Scientist: The target is bacterial nitrogen regulatory protein P-II, a signalling protein in nitrogen metabolism, and the binder is a 69-residue minibinder.

Target sequence: MKYIIAVIKPHRLDPVRDALADIGVTGMTVSEVQGYGRQRGQKEIYRGAEYEVHFLPKVKLEIATDDDLAEQAIEALQATAQTGQIGDGKVFVLDLAQVIRIRTGETDSEAL

Starting binder: SAREEIRALAYEVYVENLGMSEEEFDEAFADFIKRIKQGDEFSLFDLSAGFQDLKLKQRFIEVSREYAQ

Computed backbone of the complex, before any changes:
């Protein structure tokens, strides 16, 4: 089992959702986050209260999958989240030791 | 019009503030409009996530929901 975390540009969530649904990935959690980065053609960092915020809005997706789907999910995420520009984000892939469905007590693949 | 206001709000955020190209913005905006008219309310989350100003974000969501009706 893999736990996949994708941090992507805000306007890319819908294409990503579609691609993941097409391969059978239906469960995900989504959150609004801030990523630290450079603004294109923008200001230096100033000391004091006048410094510009370099946090950019991003969307974070979190997906638990069986190993069978993980590679396809990663490929779909990269292909649909990518714009070719700075700030396209990252995909993090972790080994997932256990999943428990709270309602039923089902574990691992049965809990997915 | 509601559509013009939605576009103006999103354009300021994505093109002017976040540096998205005009071409990429036009594609994303057209897809957004299509999805909300089809009843995909989750799409409001996608474009609204780029807004950092709470009042503008709330206005964007409000006008988008009215337009989608």
């Amino acid at each position: 089992m893999k736990y996949i975390i994708a941090v992507i540009k805000p306007h890319r969530l819908d294409p990503v959702r579609d691609a993941l649904a097409d391969i059978g990935v239906t469960g995900m959690t989504v959150s609004e986050v801030q990523g630290y980065g450079r603004q294109r053609g923008q200001k230096e960092i100033y000391r004091g209260a006048e410094y510009e915020v370099h946090f950019l809005p991003k969307v974070k997706l979190e997906i638990a999958t069986d190993d069978d789907l993980a590679e396809q999910a990663i490929e779909a995420l990269q292909a649909t989240a990518q714009t070719g520009q700075i700030g396209d984000g990252k995909v993090f892939v972790l080994d997932l030791a256990q999943v428990i469905r709270i309602r039923t007590g089902e574990t691992d693949s049965e809990a997915l | 019009s509601a559509r013009e206001e939605i576009r103006a709000l999103a354009y300021e955020v994505y093109v002017e503030n976040l540096g998205m190209s005009e071409e990429e913005f036009d594609e994303a905006f057209a897809d957004f409009i299509k999805r909300i008219k089809q009843g995909d309310e989750f799409s409001l989350f996608d474009l609204s996530a780029g807004f950092q100003d709470l009042k503008l974000k709330q206005r964007f969501i409000e006008v988008s929901r009215e337009y989608a009706q």

Where on the target does it sit?

Colleague: It covers a helical stretch from target Pro10 to Asp18, along with neighbouring strands carrying Val30 to Glu32 and Phe55 to Pro57. The site mixes nonpolar side chains with charged ones, several of them acidic. Every structure and outcome here comes from computation, with nothing measured in an experiment.

Scientist: Take each substitution as a change to the binder, made on the best design so far and compared with it. Does Phe42Leu make the binder stickier?

Colleague: No, it's predicted to be less sticky. Phe42, in the binder's third helix, rests against target Leu13, Arg17 and Val30. With leucine, no reliable placement of the binder emerges. The starting design may depend on the ring's broader coverage, and it keeps its phenylalanine.

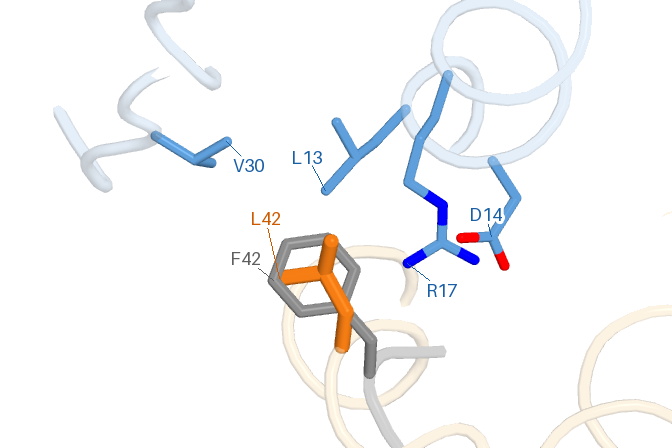
Phe42Leu beside target Leu13, Asp14, Arg17 and Val30, with the old side chain gray, the new one orange and target residues blue. The close-ups each come from a single predicted structure, whose polar contacts are dashed; only those that persist from model to model count as bonds in the text.

Scientist: What's the verdict on Arg35His?

Colleague: Unfavourable, with weaker predicted binding. Arg35, in the binder's second helix, lies against target Asp14 and forms a salt bridge with Asp18, though target Arg17 is also near. The mutant's position is uncertain. Histidine is shorter and mostly uncharged, so it probably can't replace that bridge.

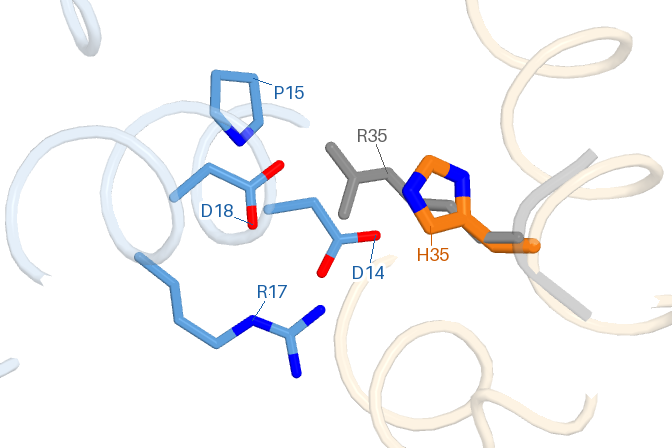
Arg35His with target Asp14, Pro15, Arg17 and Asp18.

Scientist: What consequence does Asp46Lys have for binding?

Colleague: Predicted binding becomes weaker. Asp46, in the binder's third helix, touches target His11, Leu13 and Asp14 and hydrogen-bonds to the backbone of the latter two. Lysine might seem a better neighbour for acidic Asp14, but the mutant has no dependable fit. Its long side chain may lack room so near the target backbone.

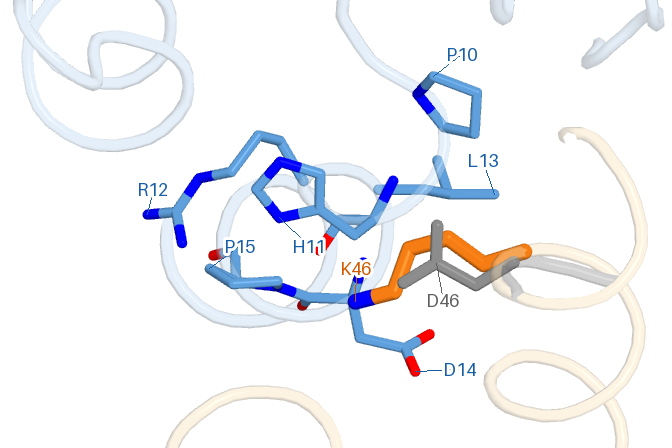
Asp46Lys laid onto the earlier design's pose, with target Pro10 through Pro15.

Scientist: Does Ala28Val tend to improve or spoil binding?

Colleague: It tends to improve it in the prediction, so Val28 is carried forward. This position in the binder's second helix touches target His11 with either residue. Valine's extra methyl groups may fit the ring more snugly in this design, though no new partner appears there to explain the gain.

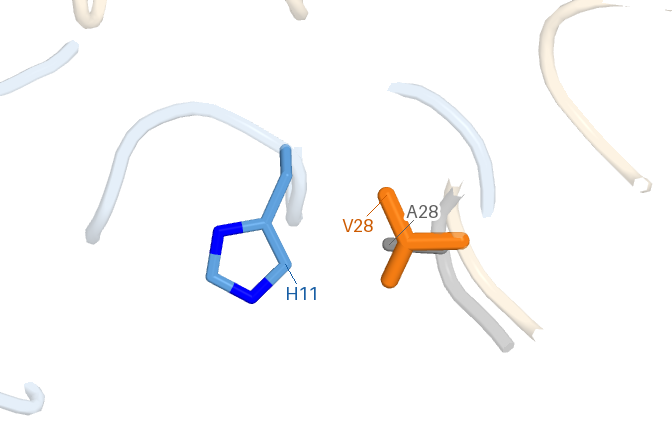
Ala28Val beside target His11.

Scientist: Does Ala49Arg make the binder stickier?

Colleague: No, it's expected to be far less sticky. Ala49, in the binder's third helix, sits against target Pro10 and Glu32. Arginine could in principle pair with that glutamate, but the complex becomes uncertain. The likely problem is bulk in a space suited to a methyl group.

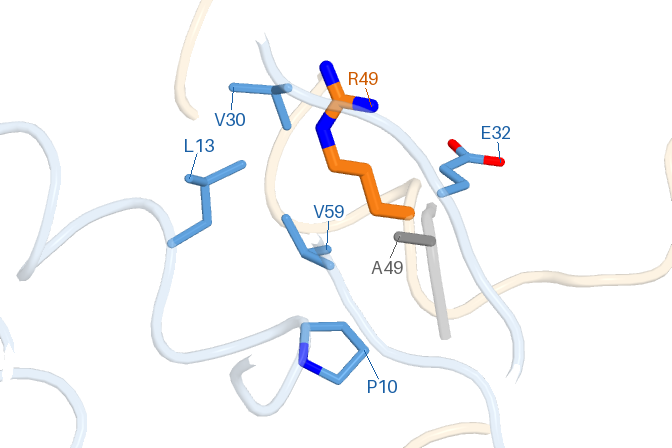
Ala49Arg among target Pro10, Leu13, Val30, Glu32 and Val59.

Scientist: What's the verdict on Arg35Glu?

Colleague: Very unfavourable, with much weaker modelled binding. In the best design so far, binder Arg35 forms salt bridges with both target Asp14 and Asp18. Glutamate would face those acids with another negative charge, which plausibly explains why the mutant can't be placed reliably.

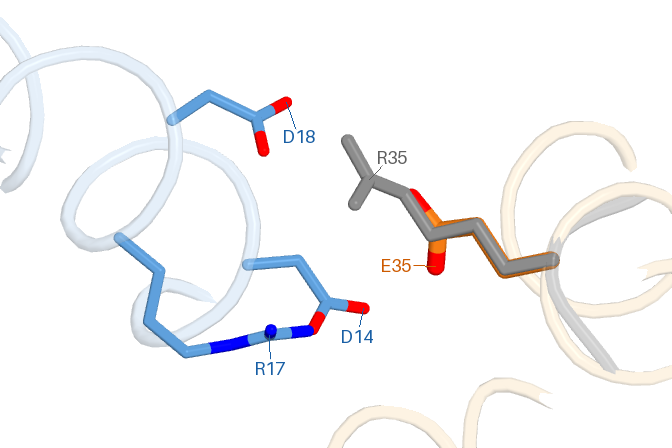
Arg35Glu laid onto the earlier design's pose, with target Asp14, Arg17 and Asp18.

Scientist: What does Val28Asn do to binding?

Colleague: Predicted binding becomes far weaker. Binder Val28 offers target His11 a nonpolar surface, and with asparagine no convincing arrangement emerges. A polar amide is costly to bury without partners, and asparagine is a poor helix former. Either could contribute.

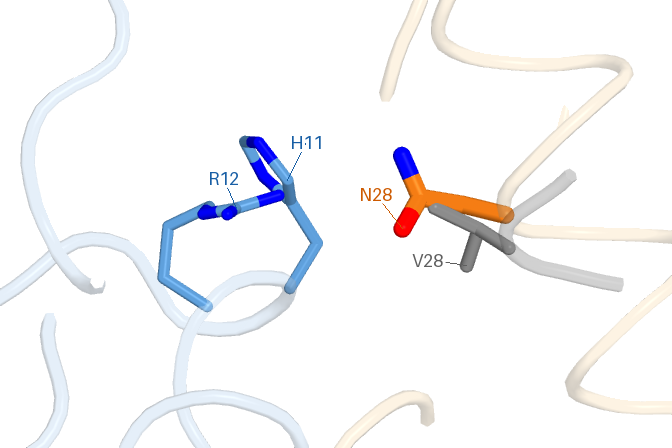
Val28Asn with target His11 and Arg12.

Scientist: Is Phe42Tyr likely to improve binding or spoil it?

Colleague: It's predicted to spoil it badly. Binder Phe42 now rests only on target Arg17, and adding a hydroxyl leaves the binder's position unresolved. Perhaps the polar tip is hard to accommodate, but the contacts don't establish that.

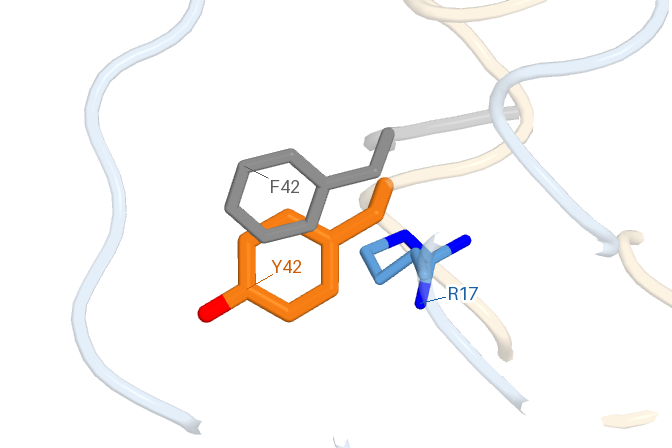
Phe42Tyr beside target Arg17.

Scientist: With Val28 in place, does Phe42Leu make the binder stickier?

Colleague: Yes, it's modelled as stickier, and Leu42 is kept. Leucine preserves the contact with target Arg17, while binder Asp46 gains a hydrogen bond to the backbone of target Arg12. The same substitution hurts the starting design, which differs only at position 28. Valine may seat the binder so that the ring, already making fewer contacts, is dispensable.

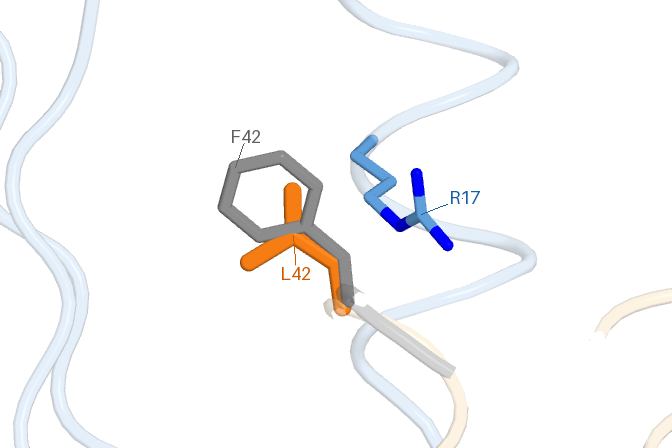
Phe42Leu beside target Arg17.

Scientist: What's the verdict on Gly50Ala?

Colleague: Strongly unfavourable for predicted binding. Gly50, in the binder's third helix, only grazes target Pro10 and Pro57, and the alanine mutant has no trustworthy placement. As this design sits, even one added methyl group may crowd the prolines.

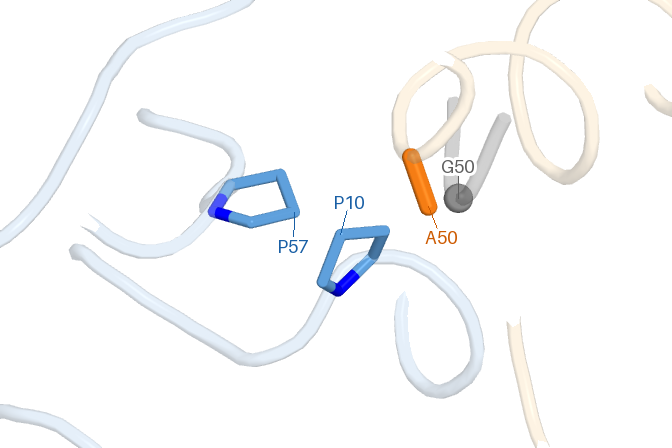
Gly50Ala with target Pro10 and Pro57.

Scientist: What consequence does Asp46Gly have?

Colleague: Predicted binding becomes far stronger, so Gly46 joins Val28 and Leu42. Binder Asp46 hydrogen-bonds to the target backbone from His11 through Asp14, whereas glycine just brushes Pro10 and Leu13. Elsewhere, binder Glu24 gains a hydrogen bond to target His11 and Leu42 reaches target Leu13, while binder Tyr14 and Phe45 lose their contacts with target Pro10 and Leu13, respectively.

The aspartate's hydrogen bonds probably come at a price, since it must shed water and sit near negatively charged target Asp14. Glycine would remove that cost without adding lysine's bulk.

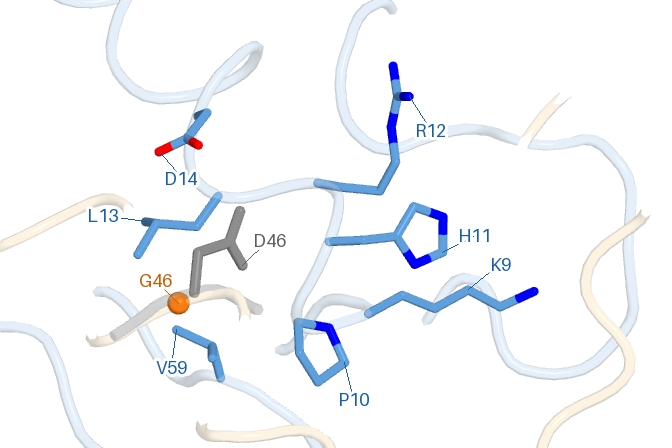
Asp46Gly with target Lys9 through Asp14 and Val59.

Scientist: Does Gly46Trp tend to improve or spoil binding?

Colleague: It's expected to spoil it severely. Glycine's light touch on target Pro10 and Leu13 gives way to a different binding arrangement, with tryptophan against target Glu32 and Val59. The large ring probably can't fit the original space, consistent with the lysine result.

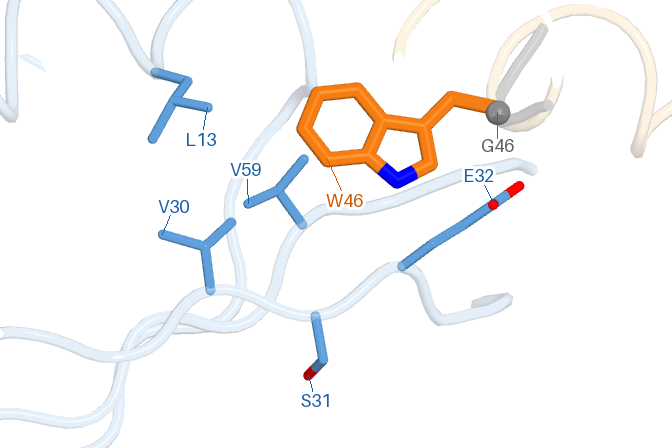
Gly46Trp with the old binder laid onto the new pose, showing target Leu13, Val30, Ser31, Glu32 and Val59.

Scientist: Now that position 46 is glycine, does Gly50Ala make the binder stickier?

Colleague: No, it's predicted to be about equally sticky, so Gly50 stays. Alanine makes fuller contact with target Pro10 and Pro57, but binder Gln52 loses its contact with Pro57 and its hydrogen bond to the backbone of target Phe55. Those changes may cancel. The earlier penalty is gone, perhaps because removing Asp46 lets the helix adjust.

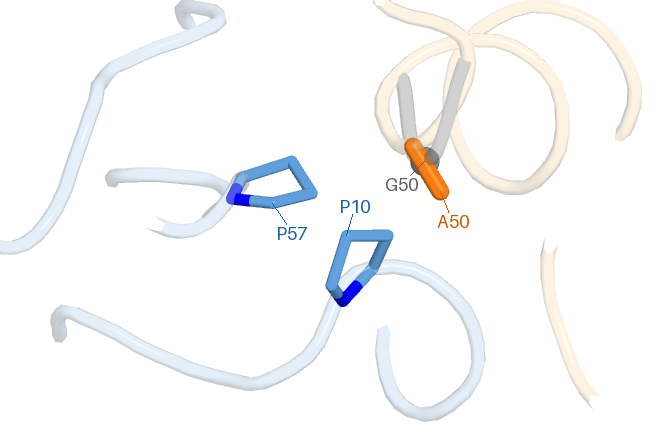
Gly50Ala beside target Pro10 and Pro57.

Scientist: What's the verdict on Arg35Met?

Colleague: Unfavourable, with far weaker computed binding. Methionine only skims target Asp14 and Arg17, and the salt bridges to Asp14 and Asp18 vanish. Binder Phe45 gains contacts with target Leu13 and Val59, while binder Leu47 loses target His11. Together with histidine and glutamate, this suggests that position 35 needs positive charge as well as length.

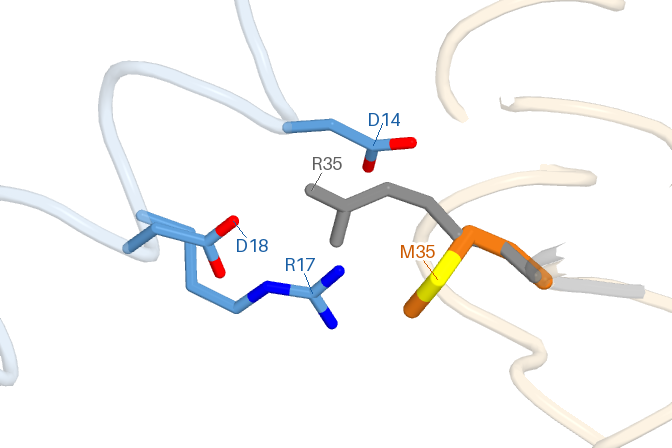
Arg35Met with target Asp14, Arg17 and Asp18.

Scientist: What effect does Gln52Thr have on binding?

Colleague: Essentially none is predicted, so Gln52 stays. This binder loop residue hydrogen-bonds to target Gln34 and the backbone of Phe55, and leans on Pro57. The shorter threonine keeps only the proline contact. The hydrogen bonds may add little over those the same groups could make with water.

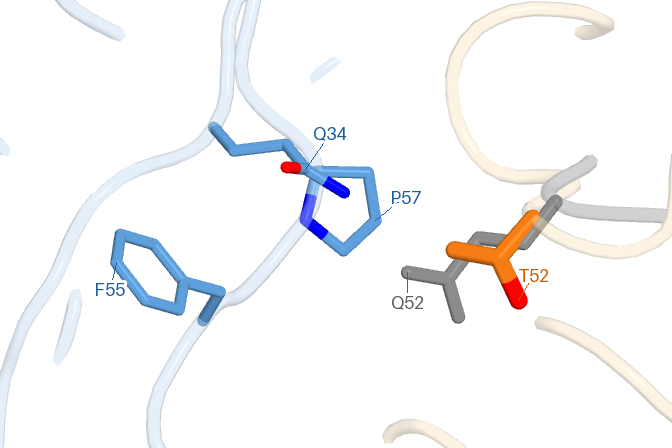
Gln52Thr with target Gln34, Phe55 and Pro57.

Scientist: Does the reversal Val28Ala improve or spoil binding?

Colleague: It seems to do neither in the prediction, and Val28 is retained. Alanine loses steady contact with target His11, but binder Glu24 now packs against that histidine and binder Tyr14 regains target Pro10, which may compensate. Valine's earlier advantage appears to fade once Leu42 and Gly46 are present.

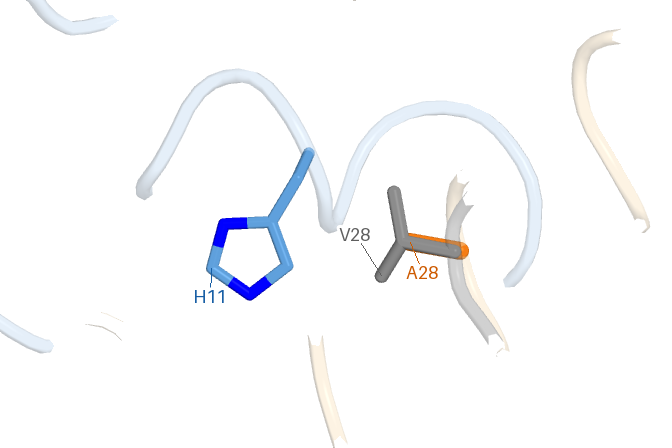
Val28Ala beside target His11.

Scientist: Does Arg3Lys make the binder stickier?

Colleague: No, it's modelled as about equally sticky, so Arg3 remains. Neither residue makes a lasting target contact from this spot in the binder's first helix, and both are positively charged.

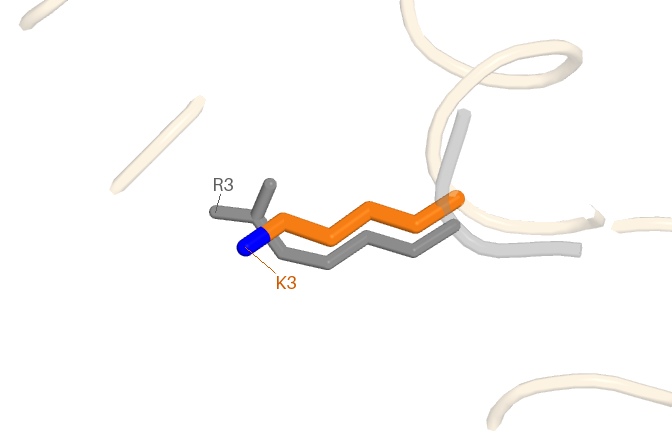
Arg3Lys, with no target residue close enough to be drawn.

Scientist: What's the verdict on Leu42Trp?

Colleague: Neutral. Predicted binding is about unchanged, and Leu42 stays. Leucine touches target Leu13 and Arg17, whereas tryptophan touches Arg17 and Val30, with binder Phe45 picking up Leu13. This design accommodates a large ring, so size alone is unlikely to explain the results at position 42.

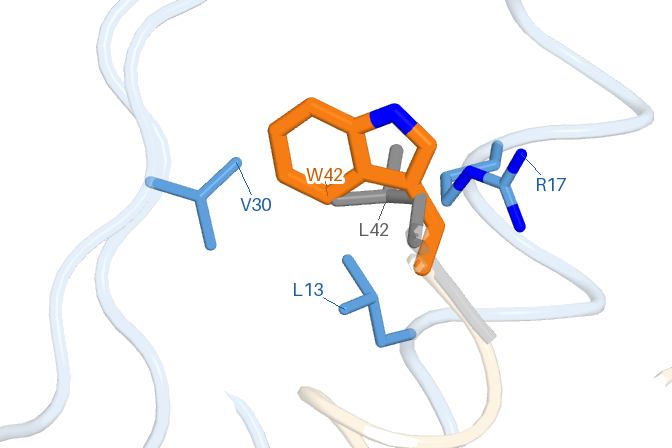
Leu42Trp with target Leu13, Arg17 and Val30.

Scientist: Which design comes out best overall?

Colleague: The one carrying Ala28Val + Phe42Leu + Asp46Gly. Its interface is modelled with confidence, and its predicted binding is far better than the starting binder's.

Final binder: SAREEIRALAYEVYVENLGMSEEEFDEVFADFIKRIKQGDELSLFGLSAGFQDLKLKQRFIEVSREYAQ

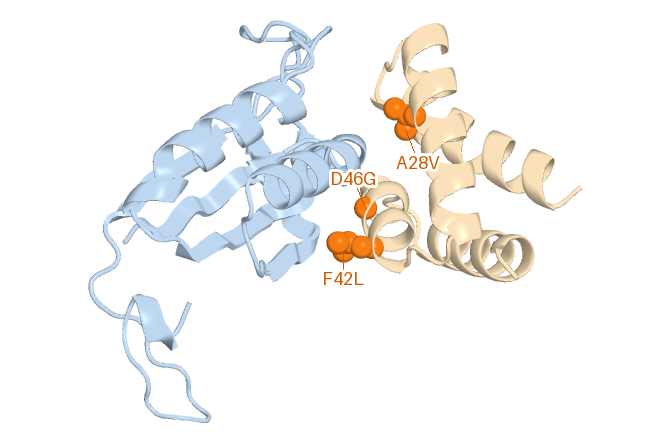
The whole final complex, with the target pale blue, the binder pale orange and the side chains that differ from the start as orange spheres.

Scientist: So what does this target want from a binder?

Colleague: The predictions favour a long, positive side chain at binder position 35, where arginine pairs with target Asp14 and Asp18. They also favour small residues where the third helix passes target Pro10 and Leu13: glycine at 46, alanine at 49 and glycine at 50, where alanine is tolerated once Gly46 is present.

Nonpolar side chains suit position 28, against target His11, and position 42, against target Leu13 and Arg17. Valine and leucine serve there, though the preferred size depends on the rest of the binder. Around these, binder Phe45 covers target Val30 to Glu32, and binder Glu24, Asp40, Ser43 and Lys57 pair with target His11, Arg17, Asp14 and Glu32, respectively, although no mutant tests their worth.

The predictions argue against losing the charge at 35, putting bulk at 46 or 49, or keeping an acid at 46, however well it hydrogen-bonds. They also disfavour asparagine at 28 and tyrosine at 42, at least in the design where those are tried.